Engineer: The target is a nitroreductase family deazaflavin-dependent oxidoreductase from Actinomycetota, possibly just one domain of it: MGSRVLEVPGRKTGEPRRTPVNLLTLDHARYLVAPRGHTQWVRNLRASGRGRLLVGRRSESFTANELEDDDKPPVLRAYLKRWKVEVGVFFEGVGPDSSDEELRRIAPDHPVFRIEPFNGPGAPRPGSPQP

The starting design is an 85-residue minibinder: GYSAAELRREARRLVRVFRRNPERFFREFYRLFRSLSRRERRAFERLFSRLVDRMERRGRLPYNDADFARRPFWYMNQGEDDDDD

Here is the predicted structure of the unmutated complex.
């Protein structure tokens, strides 16, 4: 279960914008991937550098750092392995079994953010199991 | 363009595809959605949502499946209100 609702303030209005995302955990780090590319939530998150993840009545604030294209392939592979049913059509025929070269080719079209808990001294560390 | 009757027919067809093959459903949904005008997309969204709600009420589509079937609209509508900013 990776589904969350992402909440990010609009970069021009400040009003909260909500978008479904699939939270990926890989090697005890957490990532958001933009299957449709450079959409408005991506631009808003770039502007704010932070947001909230909502599930049910719970929320978690986070800060975000965007990955360089060269760092994306293992994240994109894991993302596609888990959610190709929902979003595979957006990845131009590249799938979880595609080569690193193919994943690198599409990486500029698919923003990826690594996120950390905001104000959280207990942020997940590498090697910590995820629930 | 698509008439209201054609959009209803497509909505019914896509729900049947969803029940058999979710991966095919997402692929065909996005193909259709990309071919629609903005006005047609709004009409289709209303028609599809009413169909899914009715099927859920009648016990023919479990709540989790109804919610999941509506996720393509969330992906396709992301941030459209901010496009002019």
């Amino acid at each position: 279960m990776g589904s969350r609702v992402l909440e990010v303030p609009g970069r021009k209005t400040g009003e909260p914008r909500r978008t479904p995302v699939n939270l990926l955990t890989l090697d005890h780090a957490r990532y958001l991937v933009a299957p449709r590319g450079h959409t408005q939530w991506v631009r808003n998150l770039r502007a704010s550098g932070r947001g909230r993840l909502l599930v049910g009545r719970r929320s978690e604030s986070f800060t975000a750092n965007e990955l360089e294209d060269d760092d994306k392939p293992p994240v994109l592979r894991a993302y596609l392995k888990r959610w190709k049913v929902e979003v595979g059509v957006f990845f131009e025929g590249v799938g979880p079994d595609s080569s690193d070269e193919e994943l690198r080719r599409i990486a500029p079209d698919h923003p990826v953010f690594r996120i950390e808990p905001f104000n959280g001294p207990g942020a997940p560390r590498p090697g910590s199991p995820q629930p | 363009g698509y008439s209201a009757a054609e959009l209803r027919r497509e909505a019914r067809r896509l729900v049947r595809v969803f029940r058999r093959n979710p991966e095919r459903f997402f692929r065909e949904f996005y193909r259709l959605f990309r071919s629609l005008s903005r006005r047609e997309r709004r009409a289709f969204e209303r028609l599809f949502s009413r169909l899914v709600d009715r099927m859920e009420r009648r016990g023919r589509l479990p709540y989790n499946d109804a919610d999941f079937a509506r996720r393509p609209f969330w992906y396709m509508n992301q941030g459209e209100d901010d496009d002019d900013d």

Where do they meet?

Analyst: The binder's second and fourth helices lie against a helical stretch of the target that includes K84, V85, E86, V87, V89 and F90. The fourth also reaches target S3, P20, N22 and R36, and an acidic tail continues toward K12, R17, Q40 and W41. All structures here are modeled, and every effect on binding is a prediction drawn from them.

Engineer: Binder F26, in the second helix, rests against target V85 and E86. Would F26I be a gain or a loss for binding?

Analyst: A large predicted loss, with no reliable binding pose. Isoleucine is hydrophobic too, but probably cannot cover that surface as a flat ring does.

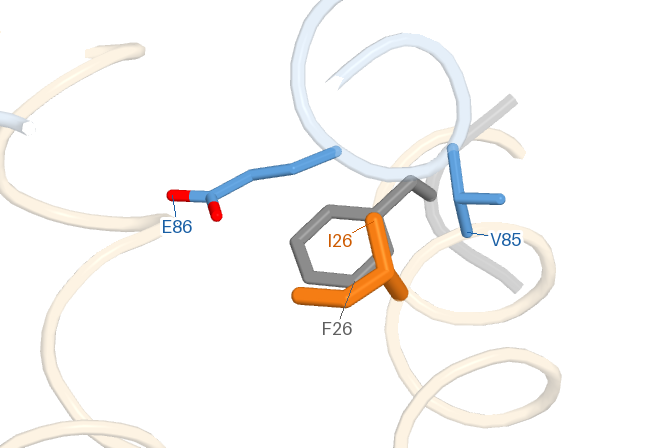
F26I beside target V85 and E86, with the old side chain gray, the new one orange and target residues blue. Only one of the repeated predictions is pictured each time, with dashes for its possible hydrogen bonds; a bond that most other predictions lack is treated as absent in the text.

Engineer: Binder R71, in the fourth helix, forms a salt bridge with target E86 and a hydrogen bond to target S3. Is R71Y harmful or helpful?

Analyst: Very harmful in the prediction, and the binder's placement becomes uncertain. Tyrosine has no positive charge to pair with E86, which likely contributes.

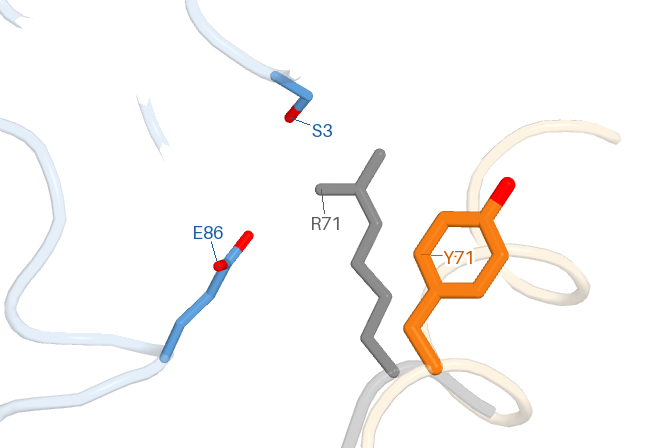
R71Y near target S3 and E86, with the variant laid onto the earlier design's pose.

Engineer: In the tail, binder D83 hydrogen-bonds to target Q40. Is D83R tolerated without loss of affinity?

Analyst: Yes, predicted affinity is about unchanged. The arginine only grazes Q40, while binder D84 gains a salt bridge with target R11. The tail may simply trade one polar contact for another. The parent, our best design so far, stays as it is.

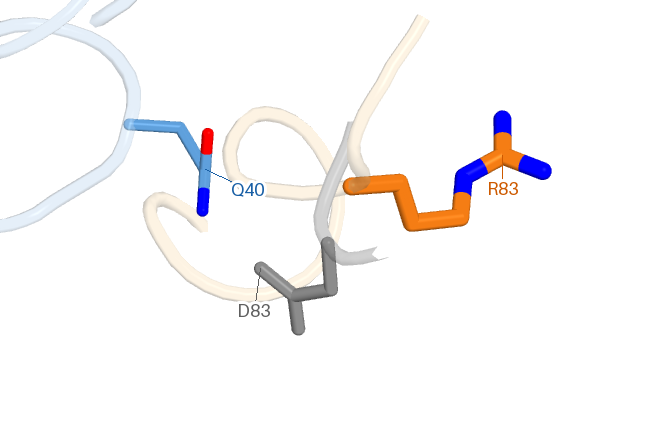
D83R beside target Q40.

Engineer: Binder G79, in the tail, brushes target Q40, and F26 covers V85 and E86. Is binding preserved, improved or reduced following F26L with G79V?

Analyst: Reduced, according to the modeling. No dependable pose emerges, and this variant alone cannot divide the blame between the two substitutions.

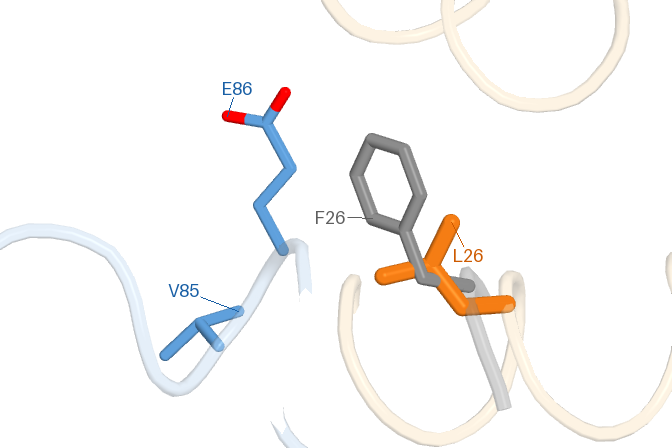
F26L, from the double variant, beside target V85 and E86.

Engineer: Binder Y75, in the fourth helix, hydrogen-bonds to target N22 and E86, leans on V87, and bonds to R36 through its backbone. If we swap in Y75Q, does the binder hold on any differently?

Analyst: Yes, it is expected to lose hold, and its position is unresolved. Glutamine can form hydrogen bonds, but presumably lacks the reach and ring surface to serve all those neighbors.

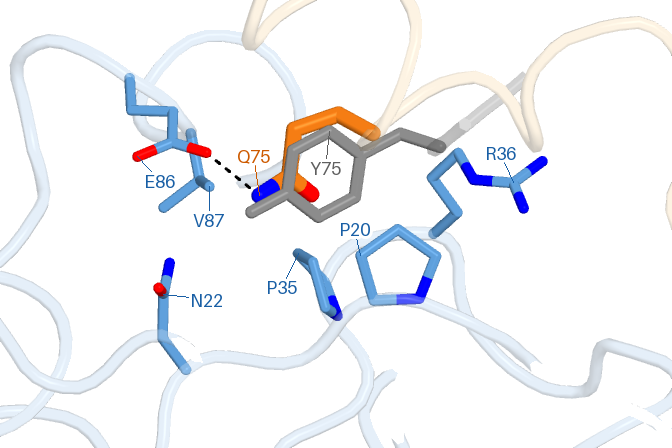
Y75Q among target P20, N22, P35, R36, E86 and V87.

Engineer: Would F26L alone, replacing the ring against target V85 and E86, be a gain or a loss?

Analyst: A large computed loss, again without a trustworthy pose. Leucine seems no better a stand-in for the ring than isoleucine. The decline is milder with G79V present, but uncertain structures cannot show why.

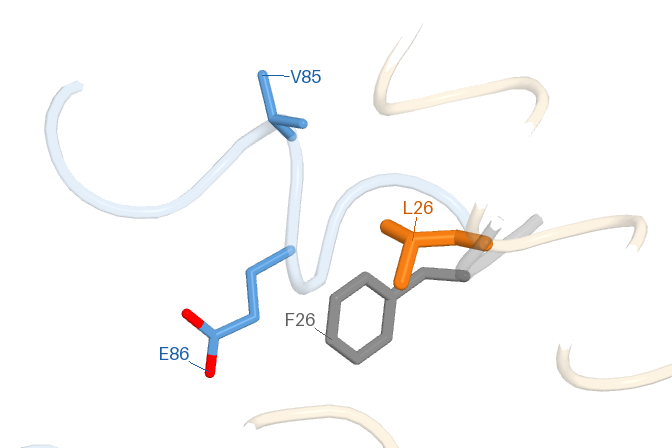
F26L beside target V85 and E86.

Engineer: Binder P22, in the second helix, skims target V85 near where F26 sits. Is P22F with F26E harmful or helpful?

Analyst: Strongly harmful, as modeled, with no convincing arrangement of the complex. Glutamate removes the ring and could repel target E86. That is a plausible cause, though the effect of P22F is not isolated.

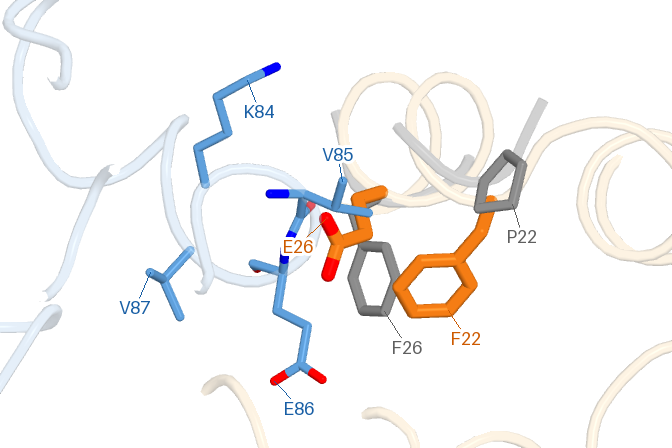
F26E and P22F near target K84, V85, E86 and V87, with the variant laid onto the earlier design's pose.

Engineer: Binder Q78, in the tail, lies against target T19 and W41 and hydrogen-bonds to W41. Is Q78H tolerated?

Analyst: Yes, with little change in predicted affinity. Histidine keeps no lasting contact with the target, so the glutamine's contacts appear dispensable. The parent keeps Q78.

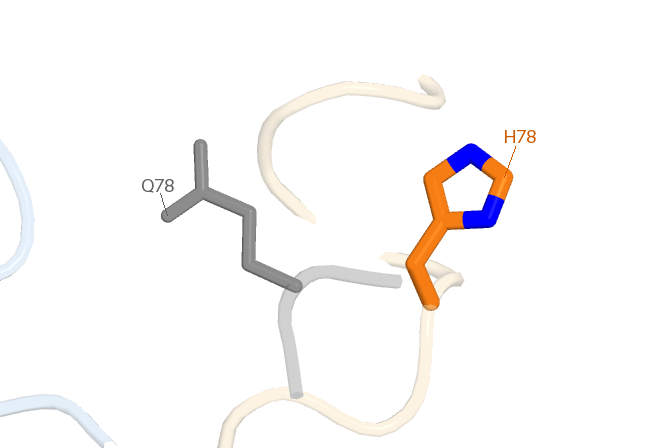
Q78H, with the old binder laid onto the new pose and no target residue near enough to draw.

Engineer: Back to binder Y75, amid target N22, R36, E86 and V87. Is binding preserved, improved or reduced following Y75D?

Analyst: Predicted binding is sharply reduced, and no pose is credible. Aspartate loses the ring, as glutamine does, and also brings a negative charge toward E86, which may explain the larger drop.

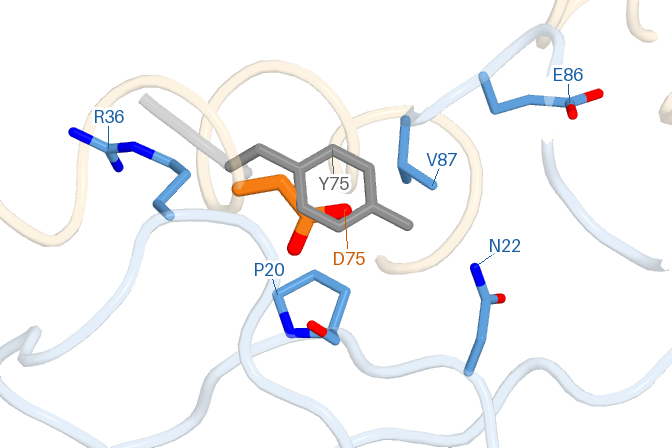
Y75D among target P20, N22, R36, E86 and V87.

Engineer: Binder S49, in the third helix, has no consistent target contact. With S49L, does the binder hold on any differently?

Analyst: Yes, it is predicted to hold on better, so S49L enters the parent. Leucine stays off the target too. Elsewhere, binder W74 gains contact with target S3, and binder D85 loses contact with target K12. These shifts do not clearly explain the gain; leucine favors helices and may steady the binder's fold.

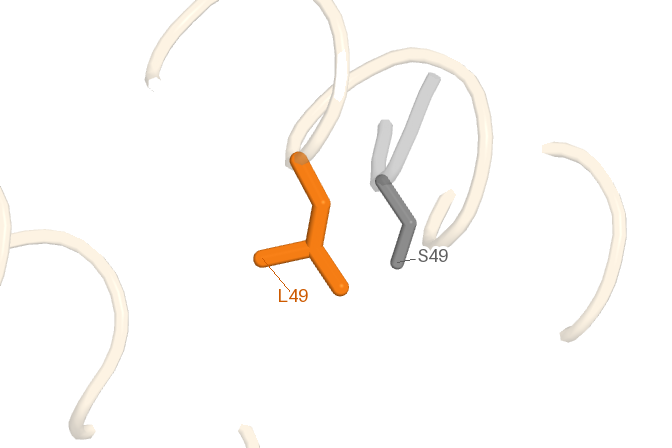
S49L, with no target residue near enough to draw.

Engineer: In this parent, binder F26 and the fourth helix's F68 both lie against target V85 and E86. Would F26V with F68Y be a gain or a loss?

Analyst: A predicted loss. Valine hardly reaches V85 and E86, the tyrosine contacts target M1 instead, and binder W74 leaves target S3. Poorer coverage of V85 and E86 is the likely cost, but neither substitution can be singled out.

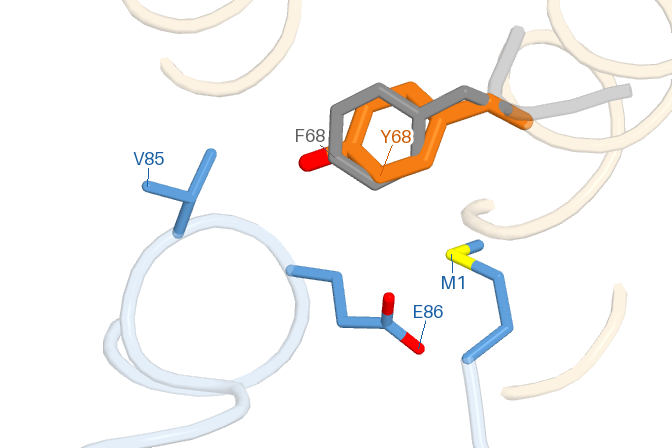
F68Y, from the double variant, with target M1, V85 and E86.

Engineer: Binder Q78 touches target T19 and W41, and binder E80 hydrogen-bonds to the backbone of target Q40. Is Q78N with E80R harmful or helpful?

Analyst: Harmful, by prediction. Asparagine touches and hydrogen-bonds to T19 but loses W41, while the arginine finds no stable partner. Since Q78H sheds its contacts at little cost, the charge reversal near target R36 is a suspect, though it is not tested alone.

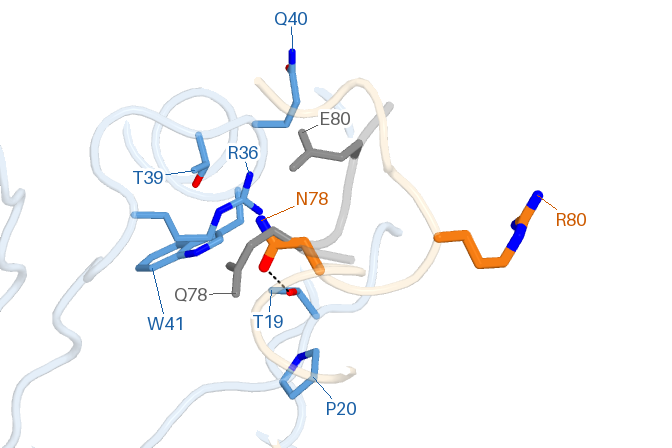
Q78N and E80R near target T19, P20, R36, T39, Q40 and W41.

Engineer: Binder G79 makes only glancing contact with target T19 and Q40. Is G79A tolerated without loss of affinity?

Analyst: Yes, and predicted affinity even improves, so the parent takes G79A alongside S49L. Alanine has no persistent target contact, but binder Y75 now also presses against target R36. Replacing glycine may restrain the backbone and help seat the nearby helix.

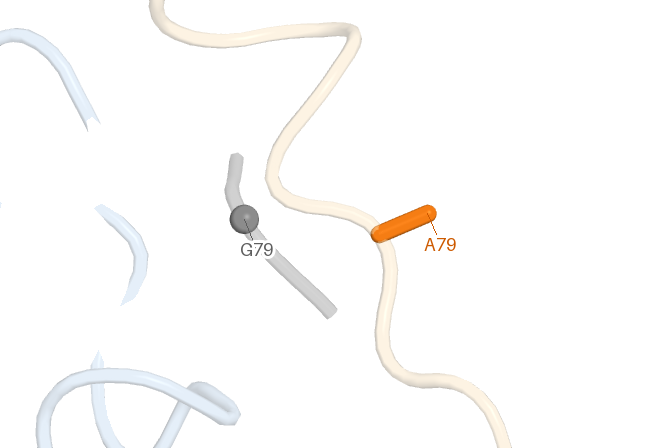
G79A, with the old binder laid onto the new pose and no target residue near enough to draw.

Engineer: Binder R71 still forms its salt bridge with target E86. Is binding preserved, improved or reduced following R71K?

Analyst: Reduced in the modeling. Lysine keeps the salt bridge, lies against E86 and adds a hydrogen bond to target N22, so the contacts do not explain the loss. With tyrosine also faring worse, the site may prefer arginine's broad, flat charged group over charge alone.

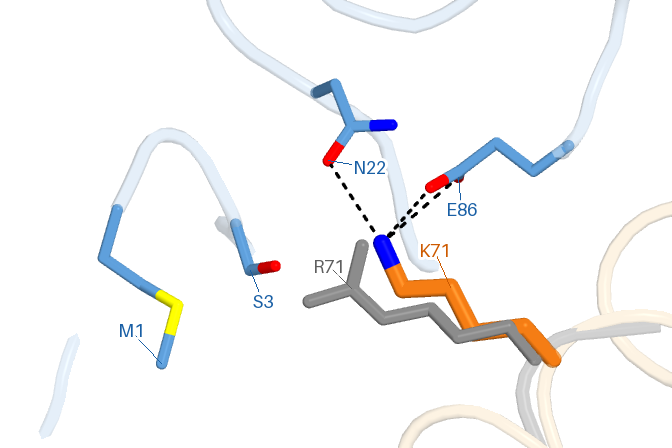
R71K among target M1, S3, N22 and E86.

Engineer: Binder Y75 now touches target P35, R36, E86, V87 and F90, and keeps its hydrogen bonds. If we swap Y75D into this parent, does it hold on any differently?

Analyst: Yes, its predicted hold weakens greatly, and the pose is again unreliable. S49L and G79A apparently cannot offset trading that ring for a short acid beside E86.

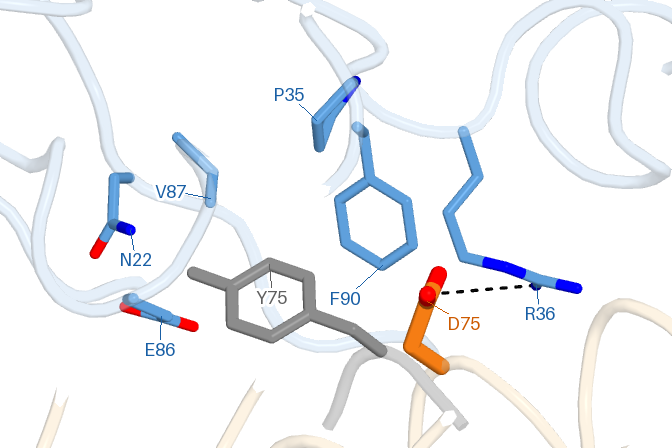
Y75D among target N22, P35, R36, E86, V87 and F90.

Engineer: Binder Y30, in the second helix, meets target V89 and F90 and hydrogen-bonds to the backbone of E86. Binder S37, in a loop, has no regular target contact. Would Y30V with S37N be a gain or a loss?

Analyst: A predicted gain, and both are carried into the parent. Valine keeps the V89 and F90 contacts without the hydrogen bond, asparagine stays off the target, and binder R71 now also lies against E86. A compact hydrophobic side chain seems sufficient at position 30, but the credit belongs to the pair.

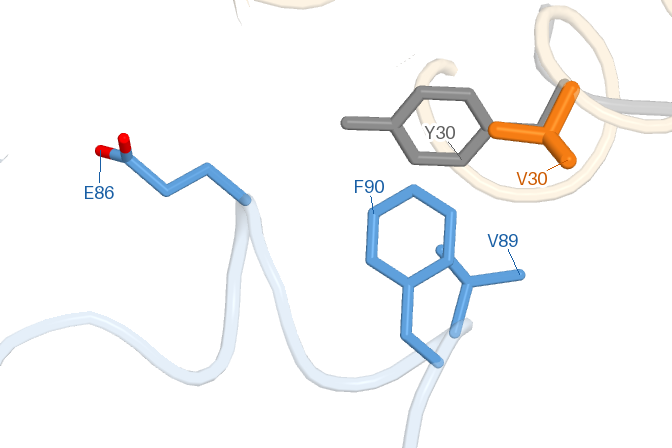
Y30V, from the double variant, beside target E86, V89 and F90.

Engineer: Binder D82, in the tail, now only brushes target Q40. Is D82E harmful or helpful?

Analyst: Neither; it is roughly neutral in the prediction, and the parent stands. The glutamate's backbone hydrogen-bonds to Q40, but one such bond in a probably mobile tail may add little.

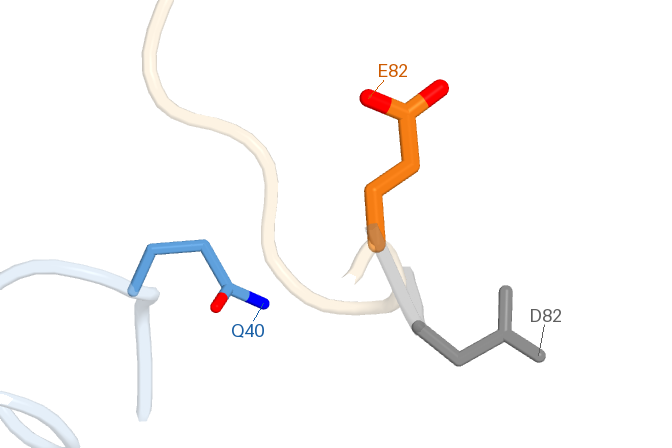
D82E beside target Q40.

Engineer: Binder R34, in the second helix, sits close to the similarly charged target R36. Is R34M tolerated?

Analyst: Yes, with predicted affinity about the same, so the parent keeps R34. Methionine removes the charge and makes only faint contact with R36. Any repulsion was perhaps already softened by water.

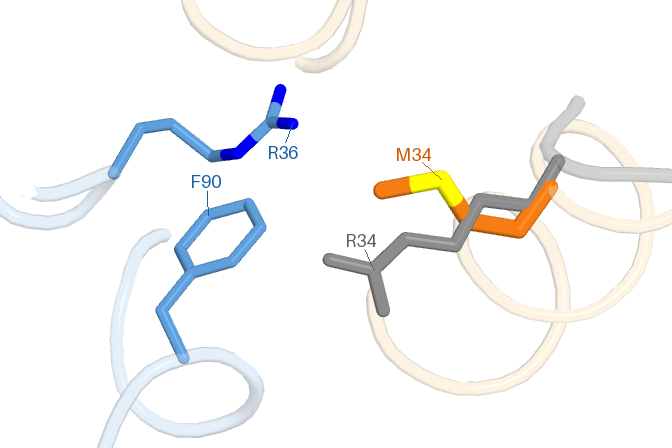
R34M near target R36 and F90.

Engineer: Which design is best overall?

Analyst: The one carrying Y30V, S37N, S49L and G79A. It is predicted to bind far better than the start, with a confidently modeled interface: GYSAAELRREARRLVRVFRRNPERFFREFVRLFRSLNRRERRAFERLFLRLVDRMERRGRLPYNDADFARRPFWYMNQAEDDDDD

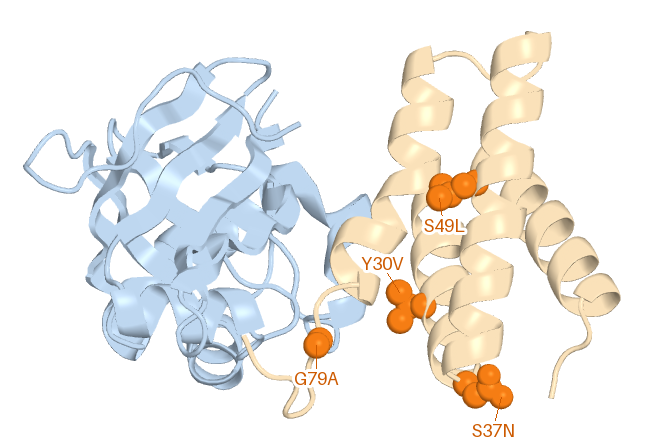
The final complex, with the target pale blue, the binder pale orange and side chains that differ from the start as orange spheres.

Engineer: What does this target want from a binder?

Analyst: The predictions favor a close fit around target V85 and E86. That means phenylalanine at binder position 26, arginine at 71 to pair with E86, and tyrosine at 75, which hydrogen-bonds to E86 while touching P35, R36, V87 and F90. Binder F68 also covers V85 and E86, and binder E23 pairs with target K84, though neither is tested alone. Against target V89 and F90, valine is enough at binder position 30, at least alongside N37.

Modeled binding also benefits from leucine at binder position 49 and alanine at 79, possibly through a steadier binder. The tail accepts single substitutions at 78, 82 and 83, but binder E80, which ends up in a salt bridge with target R36, looks worth keeping acidic. The predictions argue against replacing the rings at 26 and 75 with smaller side chains, placing acids there beside target E86, or treating lysine as equivalent to arginine at 71.